# Nanobody variants against a type II toxin-antitoxin system RelE family toxin from Eggerthellaceae

Target sequence: MGFKLQLEKNFVKHYRKLTAVERGMVDDKLRILARDPWHPSLRTKRIQGTGEFEVSVNMDIRMAIVFEGDKLIIMLDIDHHDKLLRRRSSR

Starting nanobody, numbered sequentially along the chain: QVQLVESGGGLVQAGGSLRLSCAASGFTDPILSVYWYRQAPGKEREWVAAIQVDGGSTEYADSVKGRFTISRDNAKNTVYLQMNSLKPEDTAVYYCYVLSRGLYWGQGTQVTVSA

Folding the sequences together gives this model.
Amino acid sequence: MGFKLQLEKNFVKHYRKLTAVERGMVDDKLRILARDPWHPSLRTKRIQGTGEFEVSVNMDIRMAIVFEGDKLIIMLDIDHHDKLLRRRSSR
Amino acid sequence: QVQLVESGGGLVQAGGSLRLSCAASGFTDPILSVYWYRQAPGKEREWVAAIQVDGGSTEYADSVKGRFTISRDNAKNTVYLQMNSLKPEDTAVYYCYVLSRGLYWGQGTQVTVSA
Repeated sequence: MGFKLQLEKNFVKHYRKLTAVERGMVDDKLRILARDPWHPSLRTKRIQGTGEFEVSVNMDIRMAIVFEGDKLIIMLDIDHHDKLLRRRSSR
Repeated sequence: QVQLVESGGGLVQAGGSLRLSCAASGFTDPILSVYWYRQAPGKEREWVAAIQVDGGSTEYADSVKGRFTISRDNAKNTVYLQMNSLKPEDTAVYYCYVLSRGLYWGQGTQVTVSA
């Protein structure tokens, strides 16, 4: 059973700032994520101290997500690892 | 409301061509990427081609590279898949799939390639 994805405005904003090559990598991972968020290539893991999960696009780019029930994933944010970590940890 | 309408499928002999269309309407957020997927009987849905709205970058699955071309209308409401040199292995239901604020699927259009 697959998941519906919903991209938040910050995710879309930061996605559009990526290079074309990076966006292609993201699109590939979104397709996989919608089918199986625990697929090994995603390296999905909980962000300690939050209800959020980190998903790897490549060696550098990460997505922050949250599950809404058993059929919906909210795509919260995306960026290069250091920038994403600063935004998610500065709360 | 969001609508994706695929058309252009049909029956064609091996070596022939078809042009699929995906007409998108009702989107209130920017469309970011458009994909074509296909699903043959008894198989999992597989990615075929993608086009990014920003910059027009295209990508293809290895199995169709050089034979299929994804393109977009200048009005940005319709995406096409030109399929040339068709093979029986290309027989499948072809789906338009749009990335915007969410992921949206079309209803699918049948392509049947006879030997």

All structures and binding effects described here were computationally predicted, not measured.

## Candidate 1: S33L and Y35L

In the binder's CDR1, S33 hydrogen-bonded to target Y15 and D27, while Y35 both hydrogen-bonded to and lay against that aspartate. With leucine at both positions, predicted affinity was much lower than for the starting template. No reliable pose emerged, possibly because losing both hydroxyls left target D27 without polar partners.

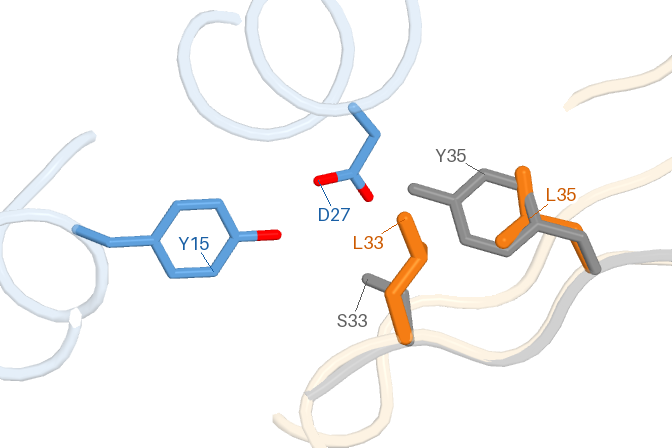
S33L and Y35L overlaid on the template pose near target Y15 and D27, with old side chains gray, new ones orange and target residues blue. Only one of the repeated predictions is pictured each time, with dashes for its possible hydrogen bonds; a bond that most other predictions lack is treated as absent in the text.

## Candidate 2: S33I, Q52F and S57T

The S33 replacement was joined by two in CDR2, where Q52 contacted and hydrogen-bonded to target A20 (through its backbone) and R23, and S57 grazed A20. This candidate was predicted to bind far more weakly. Its pose was uncertain, but isoleucine could not have kept the serine's hydrogen bonds.

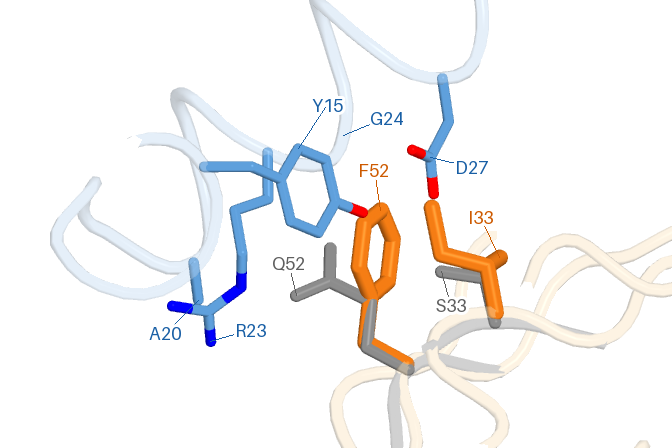
Q52F and S33I overlaid on the template pose near target Y15, A20, R23 and D27.

## Candidate 3: S33R and S100A

S33 was the partner of target Y15 and D27, and S100 in CDR3 only brushed target L7. Predicted affinity fell sharply, with no dependable pose. Although arginine can pair with aspartate, it may have been too long for this site.

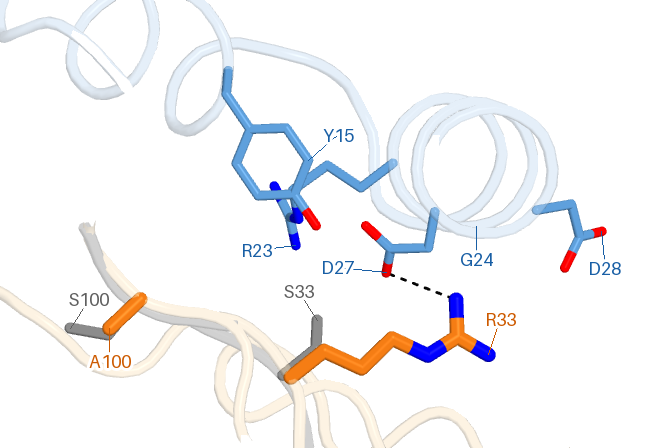
S33R and S100A with target Y15, R23, D27 and D28.

## Candidate 4: P30W and L103M

Binder P30 in CDR1 lay at the edge of target R16, and L103 in CDR3 rested on target L5. The pair was predicted to bind much more weakly. The complex was poorly defined; exchanging a rigid proline for bulky tryptophan may have disturbed CDR1.

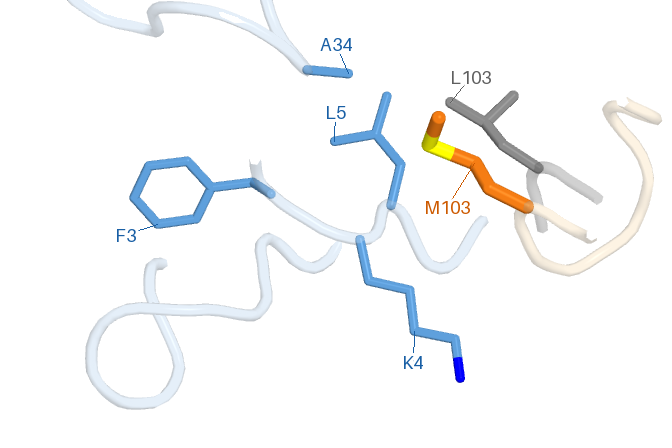
L103M with target F3, K4, L5 and A34.

## Candidate 5: S33D and D54Y

These replacements affected S33, beside target Y15 and D27, and D54 in CDR2, which formed a salt bridge with target R16. Predicted affinity was far lower, and the binder could not be placed reliably. An aspartate facing target D27 would probably be repelled.

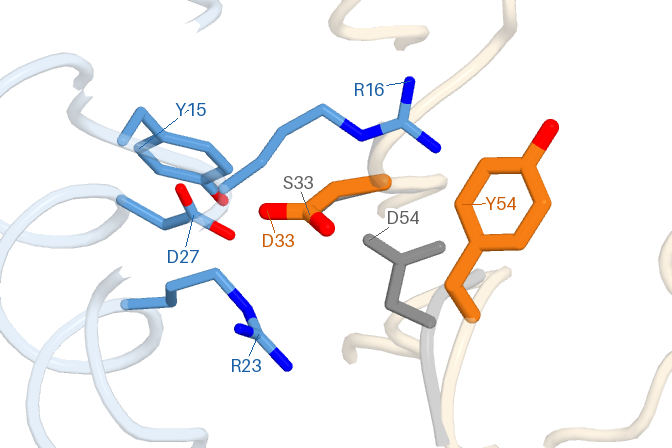
S33D and D54Y overlaid on the template pose near target Y15, R16 and D27.

## Candidate 6: P30N, R101N and L103H

Binder P30 skimmed target R16, R101 in CDR3 made a backbone-to-backbone hydrogen bond with target L7, and L103 leaned on target L5. Much weaker binding was predicted, without a credible pose. The more polar histidine may have suited target L5 poorly, though its effect was not isolated.

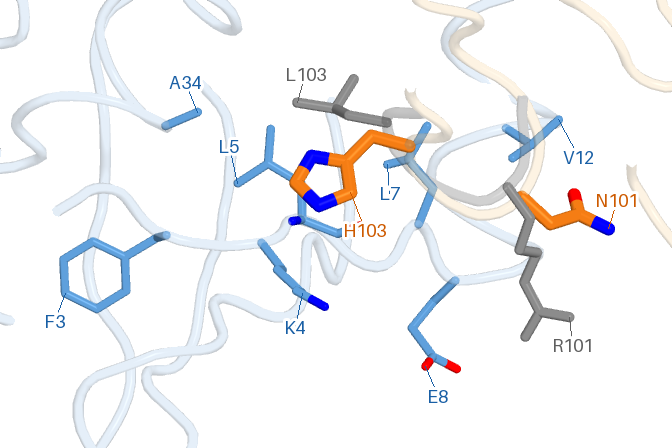
L103H and R101N with target L5, L7, E8 and V12.

## Candidate 7: S100R and G102A

In CDR3, S100 and G102 made only slight contact with target L7 and L5, respectively. Predicted affinity dropped steeply, and the pose was unresolved. Such faint contacts did not explain the loss, although larger residues might have distorted the loop beside the target strand.

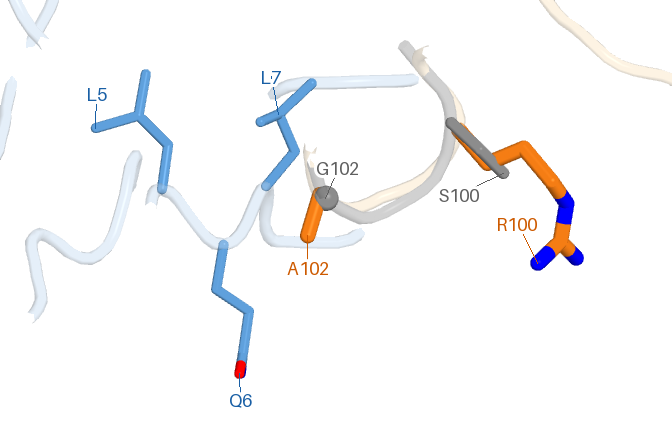
G102A and S100R overlaid on the template pose near target L5, Q6 and L7.

## Candidate 8: Q52N and S100N

Binder Q52 hydrogen-bonded to target A20 and R23, while S100 lay just within reach of target L7. The double asparagine candidate was predicted to bind far more weakly. No trustworthy pose was available to separate the shortening at 52 from the enlargement at 100.

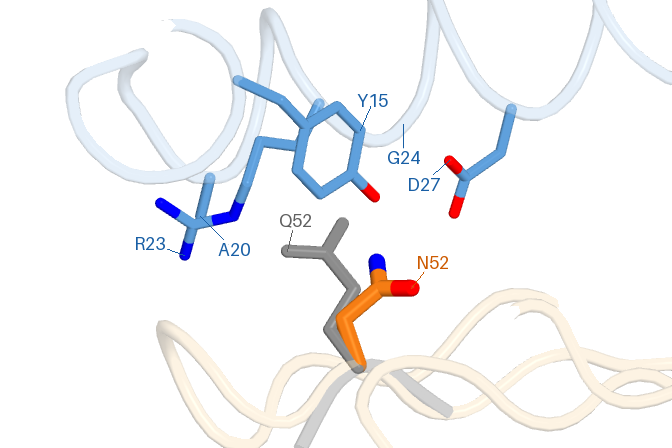
Q52N overlaid on the template pose near target A20, R23 and G24.

## Candidate 9: Q52D, L99K and L103F

Besides Q52 at target A20 and R23, this candidate altered two CDR3 leucines: L99, nestled among target L7, Y15 and L30, and L103, against target L5. Predicted affinity was much lower, with no settled pose. Placing lysine's charge in a hydrophobic patch was one plausible cause.

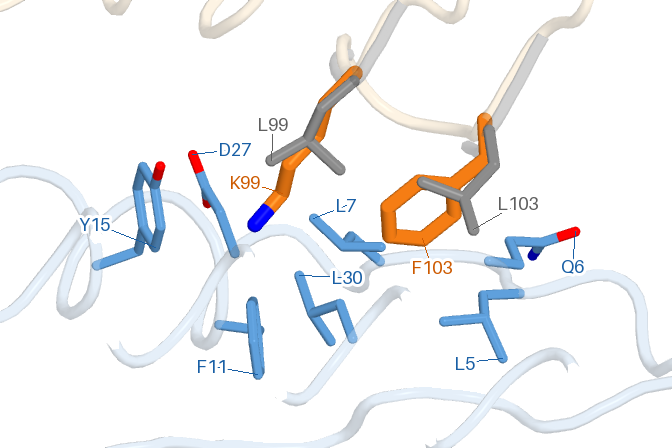
L99K and L103F overlaid on the template pose near target L5, L7, Y15 and L30.

## Candidate 10: Q52F and S57T

The two CDR2 replacements of candidate 2 were made with S33 intact, removing Q52's hydrogen bonds to target A20 and R23 and enlarging S57 beside A20. Predicted affinity was essentially unchanged, and the template was kept. F52 lay across target A20, R23 and G24, and T57 met A20 more fully, so nonpolar contact may have offset the lost bonds. The comparison implicated S33I in candidate 2's decline.

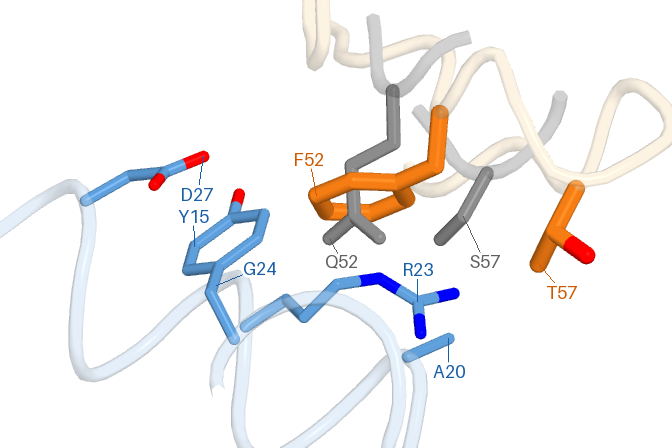
Q52F and S57T with target A20, R23 and G24.

## Candidate 11: L99V and S100R

Binder L99 sat against target L7, Y15 and L30, with S100 just touching L7. The candidate was predicted to bind much more weakly and lacked a reliable pose. S100R, shared with candidate 7, was the suspect, perhaps because it crowded the loop.

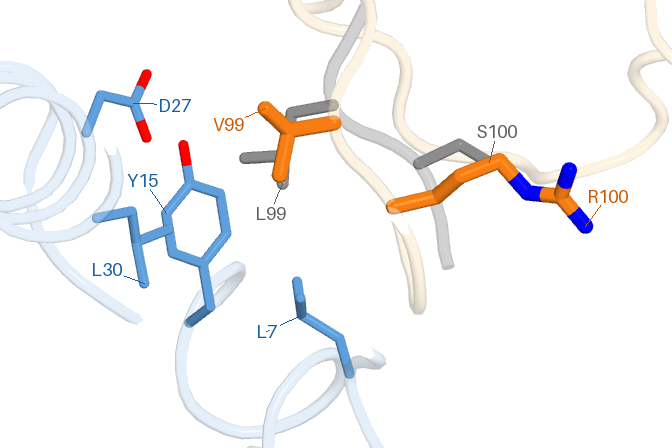
L99V and S100R overlaid on the template pose near target L7, Y15 and L30.

## Candidate 12: Y35N and L99F

Binder Y35 contacted and hydrogen-bonded to target D27, and L99 occupied the patch formed by target L7, Y15 and L30. Predicted affinity was far lower. The pose was uncertain, but asparagine may have fallen short of the aspartate, or phenylalanine may have overfilled the patch.

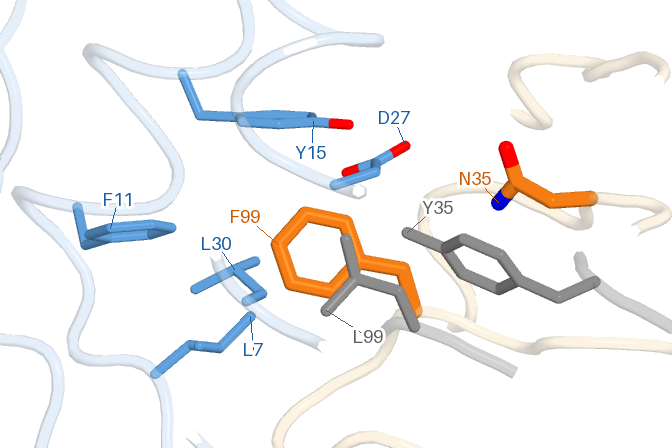
L99F and Y35N with target L7, Y15, D27 and L30.

## Candidate 13: L32M, D54E and L99V

In the template, L32 in CDR1 rested on target V12, Y15 and R16, D54 paired with R16, and L99 contacted target L7, Y15 and L30. This combination was predicted to bind more tightly and became the template.

M32 retained target V12 and Y15, E54 only grazed target R16 and R23, and V99 lay against target D27. Binder Y97 gained a hydrogen bond to the backbone of target R31. A small repositioning of CDR3 may have helped, but no single replacement could be credited. Valine's tolerance here strengthened the case against S100R in candidate 11.

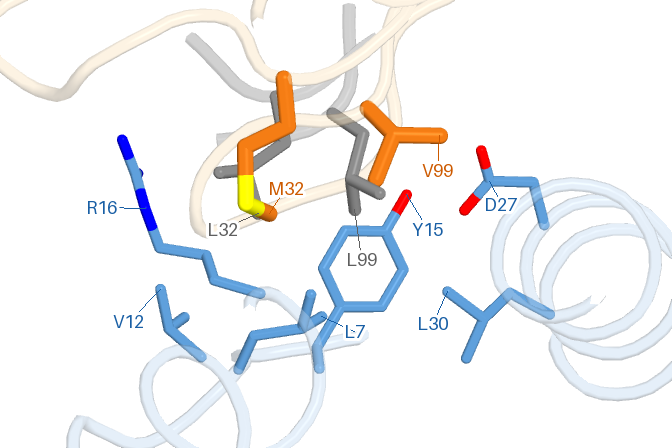
L32M and L99V with target V12, Y15, D27 and L30.

## Candidate 14: Y35V, E54Q and Y97F

Binder Y35 hydrogen-bonded to target D27, and E54 brushed target R16 and R23. Y97 in CDR3 lay on target R31 and hydrogen-bonded to the backbone of D27 and R31. Predicted affinity was much lower than for the new template, and no dependable pose was found. As in candidates 1 and 12, loss of Y35 may have left target D27 poorly satisfied.

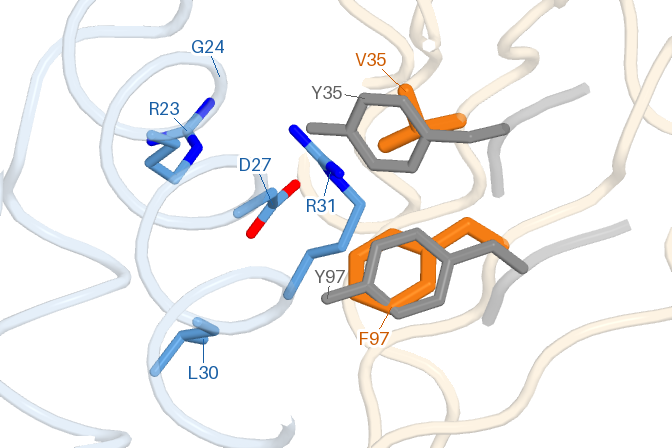
Y97F and Y35V with target D27, L30 and R31.

## Candidate 15: E54D and S57V

Both binder residues made marginal contacts, E54 with target R16 and R23 and S57 with target A20. Predicted affinity was higher, and both replacements were carried forward. The restored D54 regained its salt bridge with target R16, while V57 settled against A20. Better charge pairing, a nonpolar partner for the alanine, or both probably contributed.

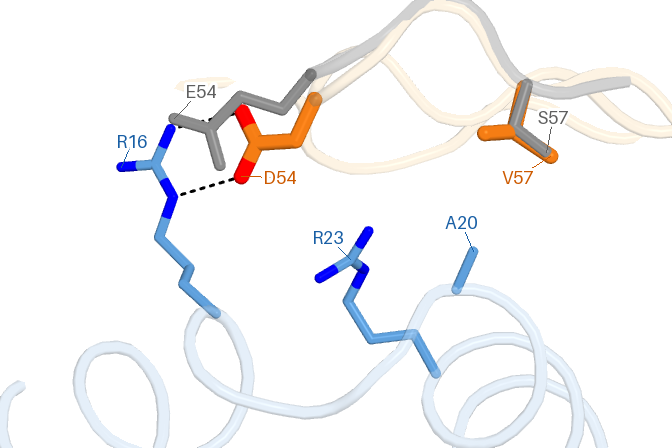
E54D and S57V with target R16, A20 and R23.

## Candidate 16: Y97F and R101T

Binder Y97 lay on target R31 and hydrogen-bonded to the backbone of D27 and R31. R101 contacted target L7 and hydrogen-bonded to its backbone. Tighter binding was predicted, making this candidate the template.

F97 still rested on target R31, and T101 kept the backbone-to-backbone bond with target L7. The contacts did not explain the gain, although threonine's preference for extended conformations might have favored strand pairing. Y97F therefore seemed an unlikely cause of candidate 14's decline.

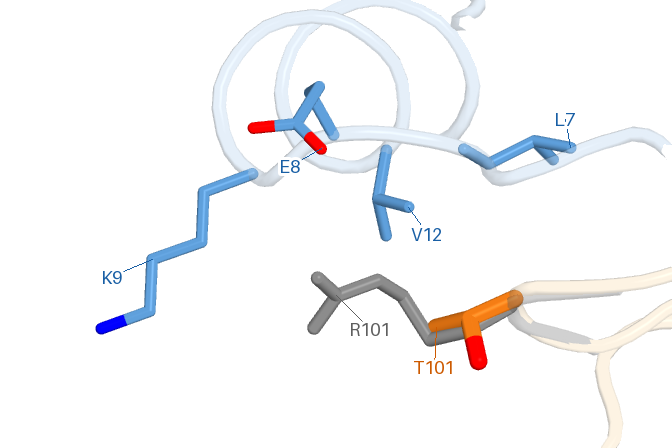
R101T with target L7, E8, K9 and V12.

## Candidate 17: S33G and D54R

Binder S33 hydrogen-bonded to target D27, and D54 paired with target R16. The candidate was predicted to bind far more weakly and was not retained. No reliable pose emerged; glycine offered no hydroxyl, and the new arginine probably repelled target R16.

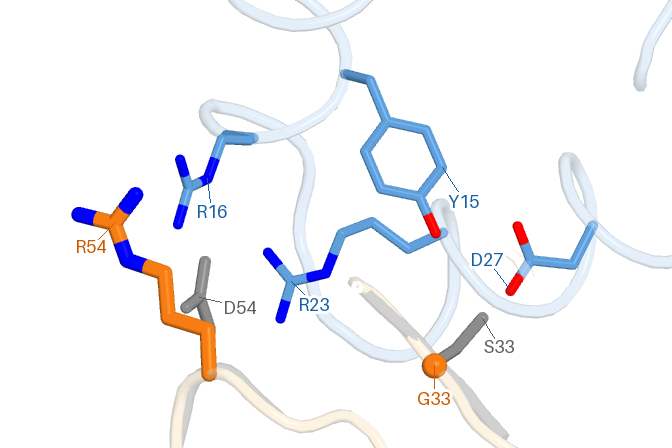
D54R and S33G overlaid on the template pose near target R16, R23 and D27.

## Final design and target preferences

Candidate 16 was the best design, with a confidently modelled interface and much higher predicted affinity than the starting nanobody. It carried L32M, S57V, Y97F, L99V and R101T.

Final sequence: QVQLVESGGGLVQAGGSLRLSCAASGFTDPIMSVYWYRQAPGKEREWVAAIQVDGGVTEYADSVKGRFTISRDNAKNTVYLQMNSLKPEDTAVYYCFVVSTGLYWGQGTQVTVSA

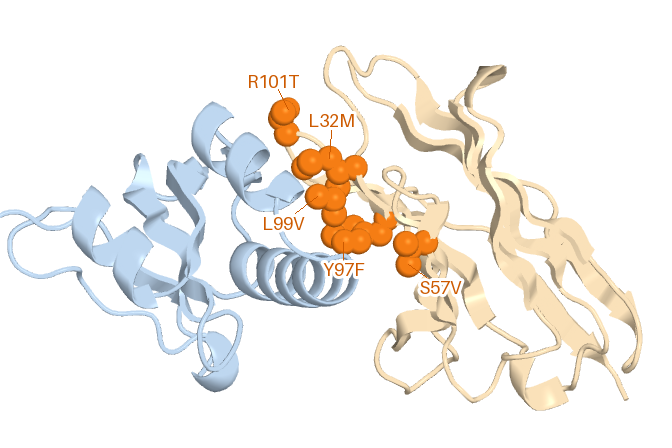
The final complex, with the target pale blue, the binder pale orange and side chains differing from the start shown as orange spheres.

The predictions favored hydroxyl groups facing target D27, supplied by a small serine at binder position 33 and a tyrosine at 35. Every candidate replacing either had much lower predicted affinity, though always alongside other changes. Aspartate at 54 suited target R16, but its salt bridge was not indispensable. Position 52 accepted glutamine or, alongside S57T, phenylalanine.

Around these polar contacts, the predictions favored nonpolar side chains: M32 on target V12 and Y15, V57 on target A20, compact V99 beside target D27, and L103 on target L5 and L30. Target R31 was met by binder F97 and the unvaried framework residues Y37 and W105, with Y37 also hydrogen-bonding to it. Binder T101 paired through its backbone with target L7.

The predictions disfavored combinations containing bulk or charge at binder position 33, arginine at 54, or lysine or phenylalanine at 99. The same held for those altering P30, S100 or G102, despite these residues' slight contact with the target.